# Antibody variants against RuvC

The target is crossover junction endodeoxyribonuclease RuvC: MRVLGVDPGLTRCGVGVVEGVAGRPLTMRGVGVVRTPADAELGLRLVAIEQGIEQWLDEYRPECVAVERVFSQHNVRTVMGTAQASAVAMLCAARRGIPVALHTPSEVKAAVTGSGRADKAQVGAMVTRLLRLDAPPKPADAADALALAICHIWRAPAQNRLQQAVALHASKGRTA

The starting antibody Fv, numbered sequentially along each chain: VH: QITLKESGPTLVKPTQTLTLTCTFSGFSLIEDPGGVSWIRQPPGKALEWLASIIGNDSENYNPSLKSRLTVTKDTSKNQVVLTMTNMDPVDTATYYCARSRRKTFIYWGQGTLVTVSS VL: DIQMTQSPSSLSTSVGDRVTITCRASQDISNYLAWYQQKPGKAPKLLIYDADKLQSGVASRFSGSGSGTDFTFTISSLQPEDVATYFCQQYDYDPRTFGQGTKLEIK

Predicted starting complex, target first:
Amino acid sequence: MRVLGVDPGLTRCGVGVVEGVAGRPLTMRGVGVVRTPADAELGLRLVAIEQGIEQWLDEYRPECVAVERVFSQHNVRTVMGTAQASAVAMLCAARRGIPVALHTPSEVKAAVTGSGRADKAQVGAMVTRLLRLDAPPKPADAADALALAICHIWRAPAQNRLQQAVALHASKGRTA
Amino acid sequence: QITLKESGPTLVKPTQTLTLTCTFSGFSLIEDPGGVSWIRQPPGKALEWLASIIGNDSENYNPSLKSRLTVTKDTSKNQVVLTMTNMDPVDTATYYCARSRRKTFIYWGQGTLVTVSS
Amino acid sequence: DIQMTQSPSSLSTSVGDRVTITCRASQDISNYLAWYQQKPGKAPKLLIYDADKLQSGVASRFSGSGSGTDFTFTISSLQPEDVATYFCQQYDYDPRTFGQGTKLEIK
């Protein structure tokens, strides 16, 4: 199963593609960041995020998109921007008939590190080990996106098979 | 019309750093699907993918060369720059930049031969 | 890394003949295979993508088929301008890898 993980944010949106099945070694297919200028108008920043996510969906053709669930206990100053970026990512996947899975930050951290309170460095270190990388992914936002993809591969095998079957049935629109 | 052109040194000494610039026109790296890729071809040998950039800041590297490669962009100049450190005679090749999409290479530059010798 | 093995390494045939070139992947790559033409001293040109889809502006005498590990490239009626090296490329997994090529010549 190939999963695009998205760690949403208005200025930096982490993206990572992982392929594998639970209980087997996982492979990183790609990792990166979608950036927007912090001083650009909000609508234009959302367009830039949409264009970036669309480029990743086009490039890697994932079977599922895993997005970090927005949680009200996060920083209030950034939560609205994160929710807006998250909505754009979900919209891009939905237009293509690609299933979306939402995972909380603590769920992802627990899956990857064994602690729901792990910091970014601990997540990065575990992602590096699990994907057999030579160095931690940079920036840390990219590591979080990979962690989302890993979490999804491990947490929803039966749900993923059902969603994948629905997405493949709808995949006639797989065009440039 | 989409065009790409490689520029940079044609002769590099072993251990030096190679810097190649791809100047392109006819598409937007940020607004259009796909990206720009670097590919090389040693004389008489198969093509080898080096690196790609998609959108604003999504770089992917051939794992065997990742420690030596950096791809950057200058969207104001429509340029993508490849930097390759610690050059060796085995790196002698024609270097291409290409307009890529879904990991295939659709429009290619003319290529530039880089010779690495003492 | 996925190794791509082409056959034959070279081929000499006549104008109007049907040409067949094969490509085998070391593991299943679904339909993520492209075919390129490279004339001497020139950059490659994309002919076929997704195993069997013709790139825009490419002549209809070129075709591709296959999936999984075994792929075939065909020129239905060889033309003089088709003298080139042809090679496959997989793009299912990074690093993207290329076959060594098949040199096509006219008798």

All structures and binding outcomes here are computed predictions, untested by experiment.

1. Heavy-chain Glu31Thr replaces a CDR-H1 residue that only grazes target Gln51. Does predicted binding go down? No, it stays about level, and the starting antibody remains the parent sequence. Thr31 brushes target Gln51 and Gln55, and a few contacts shift elsewhere, so the glutamate's charge seems to matter little.

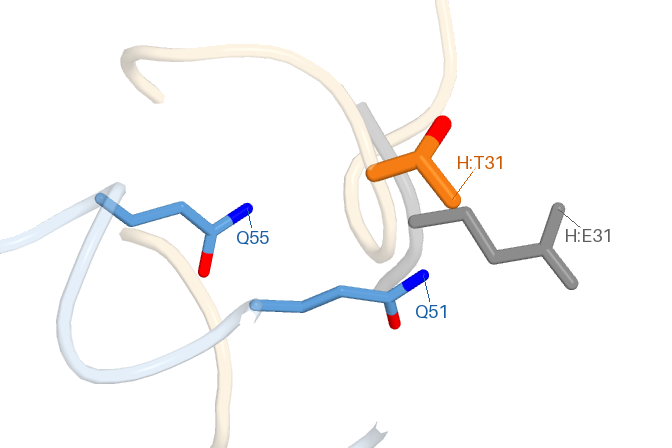
Heavy-chain Glu31Thr beside target Gln51 and Gln55, with the old side chain gray, the new one orange and target residues blue. Dashes in these pictures mark polar contacts in a single prediction; the text follows the consensus of the predictions, so the two can differ.

2. Heavy-chain Leu29Phe alters a CDR-H1 residue whose backbone hydrogen-bonds to target Gln55. How does it change binding? It erodes predicted binding and is dropped. No reliable bound arrangement emerges; the larger ring may disturb the loop that positions this backbone.

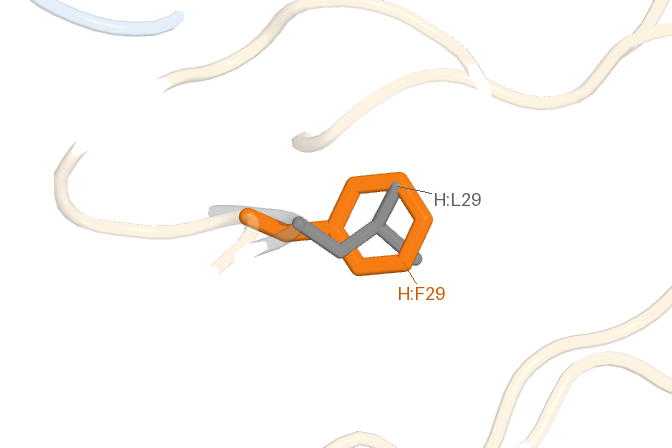
Heavy-chain Leu29Phe laid onto the parent's pose, with no target residue near enough to draw.

3. Suppose heavy-chain Asn56Trp is introduced in CDR-H2, where asparagine lightly touches target Arg35. What happens to binding? It is predicted to weaken, so Asn56 stays. The antibody's placement becomes uncertain. Losing so faint a contact hardly explains this, though tryptophan may be too bulky here.

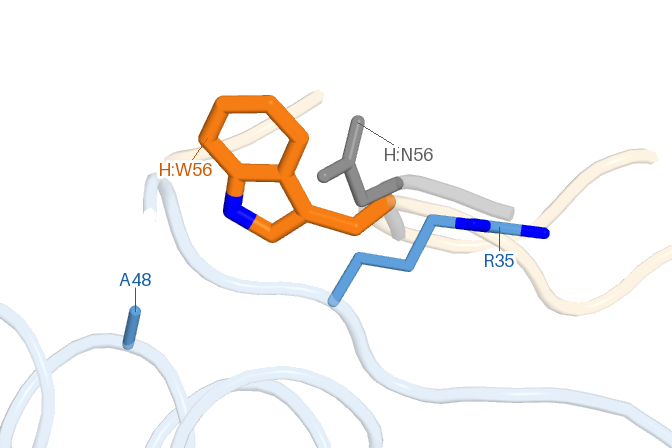
Heavy-chain Asn56Trp laid onto the parent's pose, near target Arg35 and Ala48.

4. Heavy-chain Arg102Val replaces a CDR-H3 arginine that packs against and salt-bridges target Asp58, bonds through its backbone to Glu59, and lies near the like charges of Arg61 and Arg96. Is predicted binding tighter, looser or the same? Looser, and the parent sequence stands. No dependable complex is modelled. Short, nonpolar valine removes the repulsion but probably sacrifices the polar hold on target Asp58.

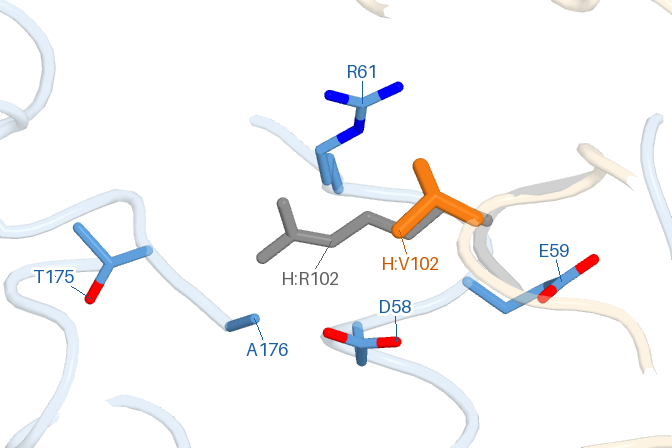
Heavy-chain Arg102Val laid onto the parent's pose, near target Asp58, Glu59 and Arg61.

5. Take heavy-chain Arg101Tyr + light-chain Asp50Tyr + light-chain Lys53Trp. Arg101 in CDR-H3 salt-bridges target Asp58; in CDR-L2, Asp50 salt-bridges target Arg61 and Lys53 has no lasting contact. Is predicted binding preserved, improved or reduced? Reduced, so none is kept. The binding geometry is unresolved. Trading salt-bridge partners for neutral rings is a plausible cause, but no replacement is tested alone.

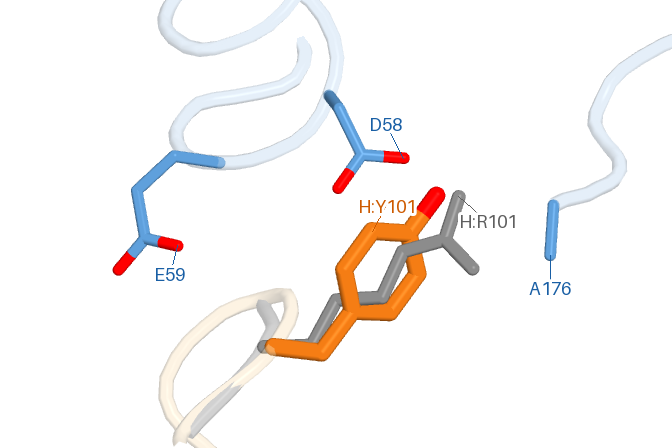
Heavy-chain Arg101Tyr laid onto the parent's pose, near target Asp58 and Glu59.

6. Consider heavy-chain Ile54Met + Ser58Asn + Ile106Leu. In CDR-H2, Ile54 rests against target Glu59 and Tyr60, and Ser58 against target Trp56; Ile106 in CDR-H3 makes no consistent contact. Does predicted binding go down? Yes, it does, and the parent sequence stays. Without a trustworthy model of the complex, contacts cannot show which replacement is responsible.

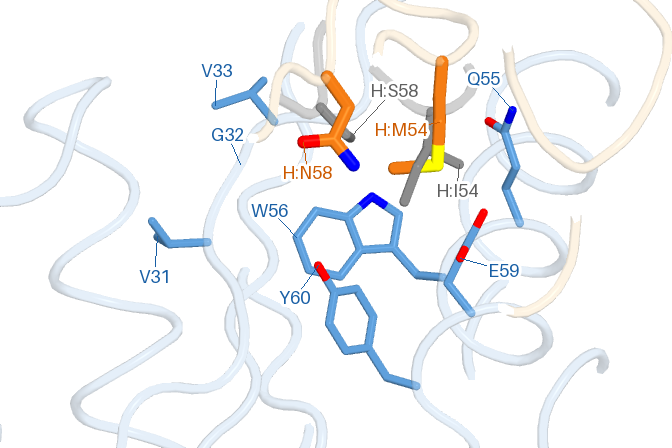
Heavy-chain Ser58Asn + Ile54Met near target Gln55, Trp56, Glu59 and Tyr60.

7. Heavy-chain Ser58His changes only the serine lying against target Trp56. What does it do to binding? It greatly boosts predicted binding, and this design becomes the parent sequence. His58 keeps the packing and adds a hydrogen bond to target Tyr60. Elsewhere, the heavy-chain Gly34 backbone bonds to target Gln55, while heavy-chain Asp57 loses its salt bridge to target Arg35. A polar ring likely suits this aromatic patch because it can both pack and hydrogen-bond.

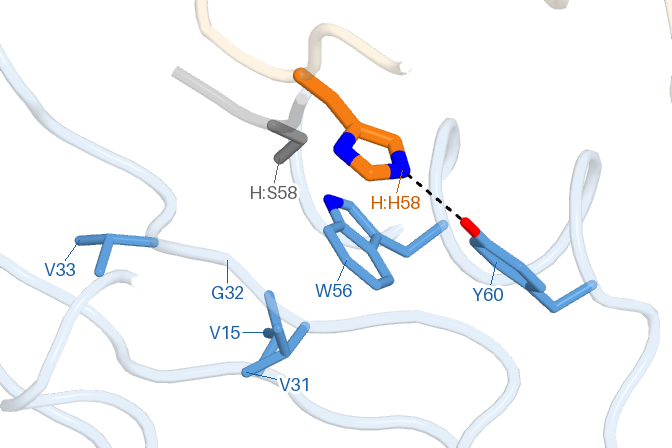
Heavy-chain Ser58His near target Val31, Val33, Trp56 and Tyr60.

8. Suppose heavy-chain Ile54Glu replaces the isoleucine now lying against target Gln55 and Glu59. What becomes of binding? It is predicted to weaken sharply, so Ile54 stays. The model finds no convincing placement, perhaps because a negative charge beside target Glu59 replaces nonpolar packing with repulsion.

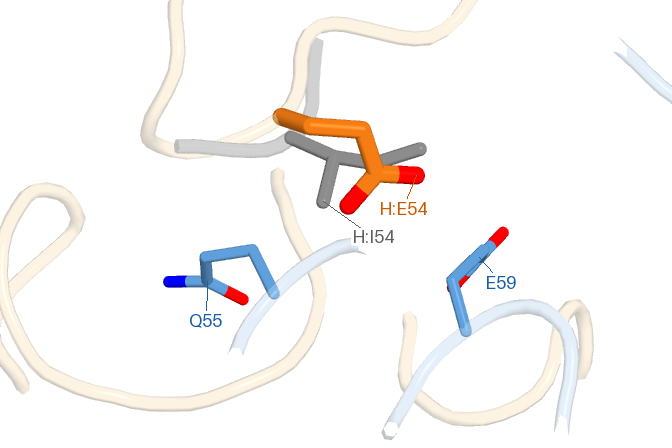
Heavy-chain Ile54Glu laid onto the parent's pose, near target Gln55 and Glu59.

9. Take heavy-chain Ile30Thr + heavy-chain His58Met + light-chain Tyr32Asp. The Ile30 backbone in CDR-H1 bonds to target Gln55, His58 engages target Trp56 and Tyr60, and Tyr32 in CDR-L1 skims target Arg2 and Arg61. Is predicted binding tighter, looser or the same? Much looser, and the design is dropped. No reliable complex results. Methionine cannot reproduce histidine's hydrogen bond, which may contribute, but the other replacements could share the blame.

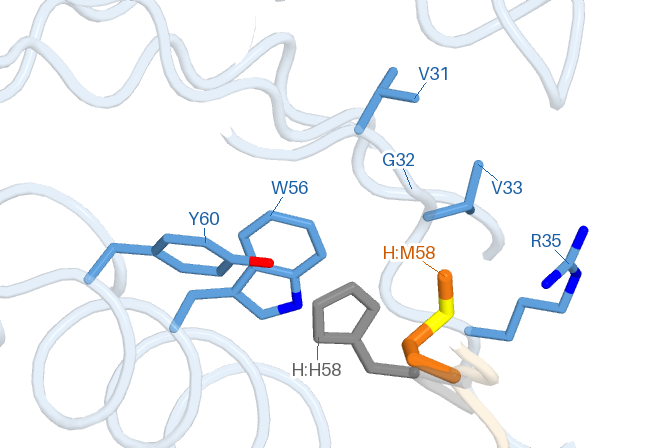
Heavy-chain His58Met laid onto the parent's pose, near target Val33, Trp56 and Tyr60.

10. Consider heavy-chain Arg102His + light-chain Ser30Lys + light-chain Tyr93Trp. Arg102 salt-bridges target Asp58 but presses against positively charged Arg61. Ser30 in CDR-L1 has no stable contact, and Tyr93 in CDR-L3 lies against target Thr27 and Arg29. Is predicted binding preserved, improved or reduced? Improved, giving a new parent sequence. His102 hydrogen-bonds to target Asp58 and still meets Arg61, probably with less repulsion. Lys30 salt-bridges target Glu19, though near the positive Arg2 and Arg29, and Trp93 keeps tyrosine's partners. Light-chain Arg96 also gains a salt bridge to target Glu59. Better charge matching may explain the gain, which belongs to the whole set.

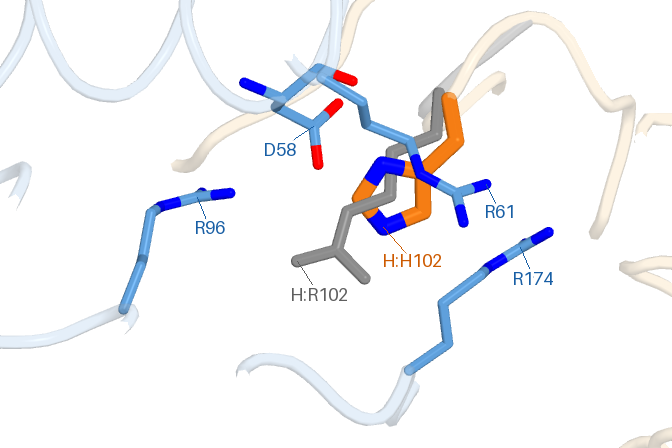
Heavy-chain Arg102His near target Asp58, Arg61 and Arg96, with the earlier binder laid onto the new pose.

11. Heavy-chain His58Asn removes the ring that packs against target Trp56 and Tyr60 and hydrogen-bonds to the latter. Does predicted binding go down? Yes, so His58 is retained. Asparagine keeps the hydrogen bond and the Trp56 contact but loses packing against Tyr60, suggesting that the ring's surface matters too.

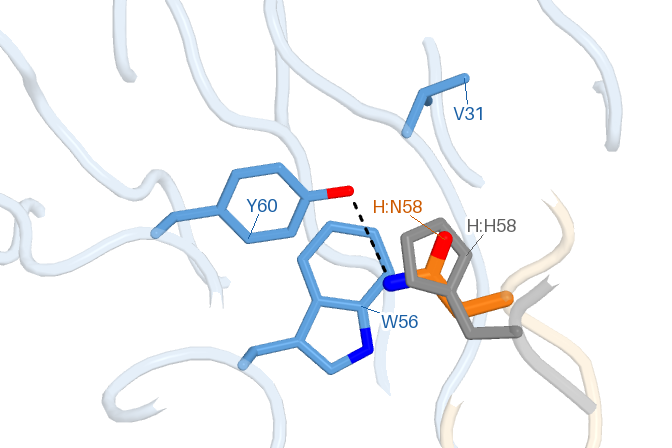
Heavy-chain His58Asn near target Val31, Trp56 and Tyr60.

12. Light-chain Asn31Tyr alters a CDR-L1 residue with no persistent target contact. How does it affect binding? It leaves predicted binding about as it is, and the parent sequence is unchanged. Tyrosine just reaches target Arg61, apparently too lightly to help.

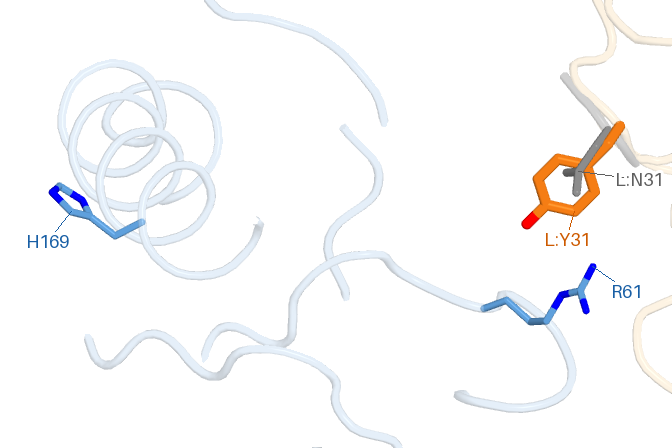
Light-chain Asn31Tyr near target Arg61 and His169.

13. Suppose heavy-chain Glu31Thr + light-chain Tyr91Ala + light-chain Trp93Tyr are introduced. Glu31 now rests against target Gln51; in CDR-L3, Tyr91 lacks a regular contact and Trp93 covers target Thr27 and Arg29. What happens to binding? It is predicted to improve, and this becomes the parent sequence. Thr31 still meets target Gln51, Ala91 grazes target Arg61, and Tyr93 lies against target Arg29. In CDR-H3, Lys103 gains a salt bridge to target Glu59 while leaving Tyr60, and His102 exchanges a hydrogen bond to target Asp58 for one to Arg61. The small alanine may let that loop settle differently, but its effect is not isolated.

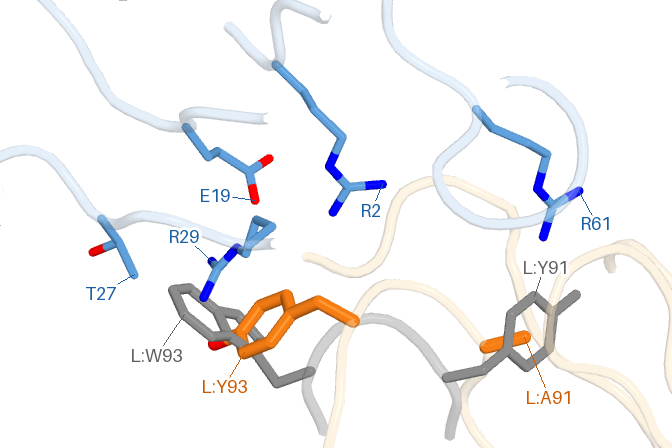
Light-chain Trp93Tyr + Tyr91Ala near target Thr27, Arg29 and Arg61.

14. Take heavy-chain Ile30Val + heavy-chain Thr31Val + light-chain Tyr93Arg. The Ile30 backbone bonds to target Gln55, while Thr31 and Tyr93 pack against target Gln51 and Arg29, respectively. Is predicted binding tighter, looser or the same? Looser, so the parent sequence stands. Val30 keeps the backbone bond, Val31 only brushes target Gln51, and Arg93 retains packing but brings positive charge near target Arg2 and Arg29. Repulsion and the thinner Gln51 contact may both contribute.

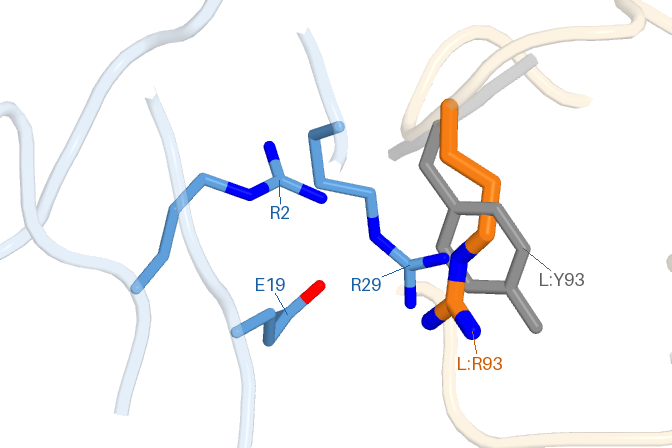
Light-chain Tyr93Arg near target Arg2, Glu19 and Arg29.

Design 13 is the best overall, with far better predicted binding than the start. It carries heavy-chain Glu31Thr + Ser58His + Arg102His and light-chain Ser30Lys + Tyr91Ala: VH: QITLKESGPTLVKPTQTLTLTCTFSGFSLITDPGGVSWIRQPPGKALEWLASIIGNDHENYNPSLKSRLTVTKDTSKNQVVLTMTNMDPVDTATYYCARSRHKTFIYWGQGTLVTVSS VL: DIQMTQSPSSLSTSVGDRVTITCRASQDIKNYLAWYQQKPGKAPKLLIYDADKLQSGVASRFSGSGSGTDFTFTISSLQPEDVATYFCQQADYDPRTFGQGTKLEIK

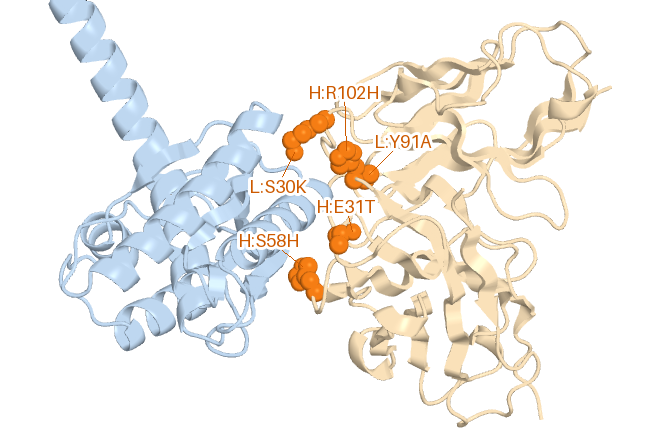
The final complex, with the target pale blue, the binder pale orange and side chains that differ from the start as orange spheres.

The predictions favor a heavy chain that grips the target helix spanning Gln51 to Tyr60. The clearest preference is histidine at heavy-chain 58, combining ring packing against target Trp56 and Tyr60 with a hydrogen bond to Tyr60. Heavy-chain 54 fares far better as nonpolar isoleucine than as glutamate, and the CDR-H1 backbone bonds to target Gln55. In CDR-H3, positive Arg101 and Lys103 pair with target Asp58 and Glu59, while position 102 appears to need a polar side chain that can engage Asp58.

On the light chain, the favored design matches charges: Asp50 with target Arg61, Asp92 with target Arg2, Lys30 with target Glu19, and Arg96 with target Glu59. Aromatic light-chain Tyr32 and Tyr93 lie against target Arg61 and Arg29.

The predictions disfavor bulky aromatics at heavy-chain 29 and 56, an acid at 54 and valine at 102. Less certainly, since the evidence comes from combined replacements, they also disfavor arginine at light-chain 93 and giving up the salt bridges of heavy-chain Arg101 and light-chain Asp50.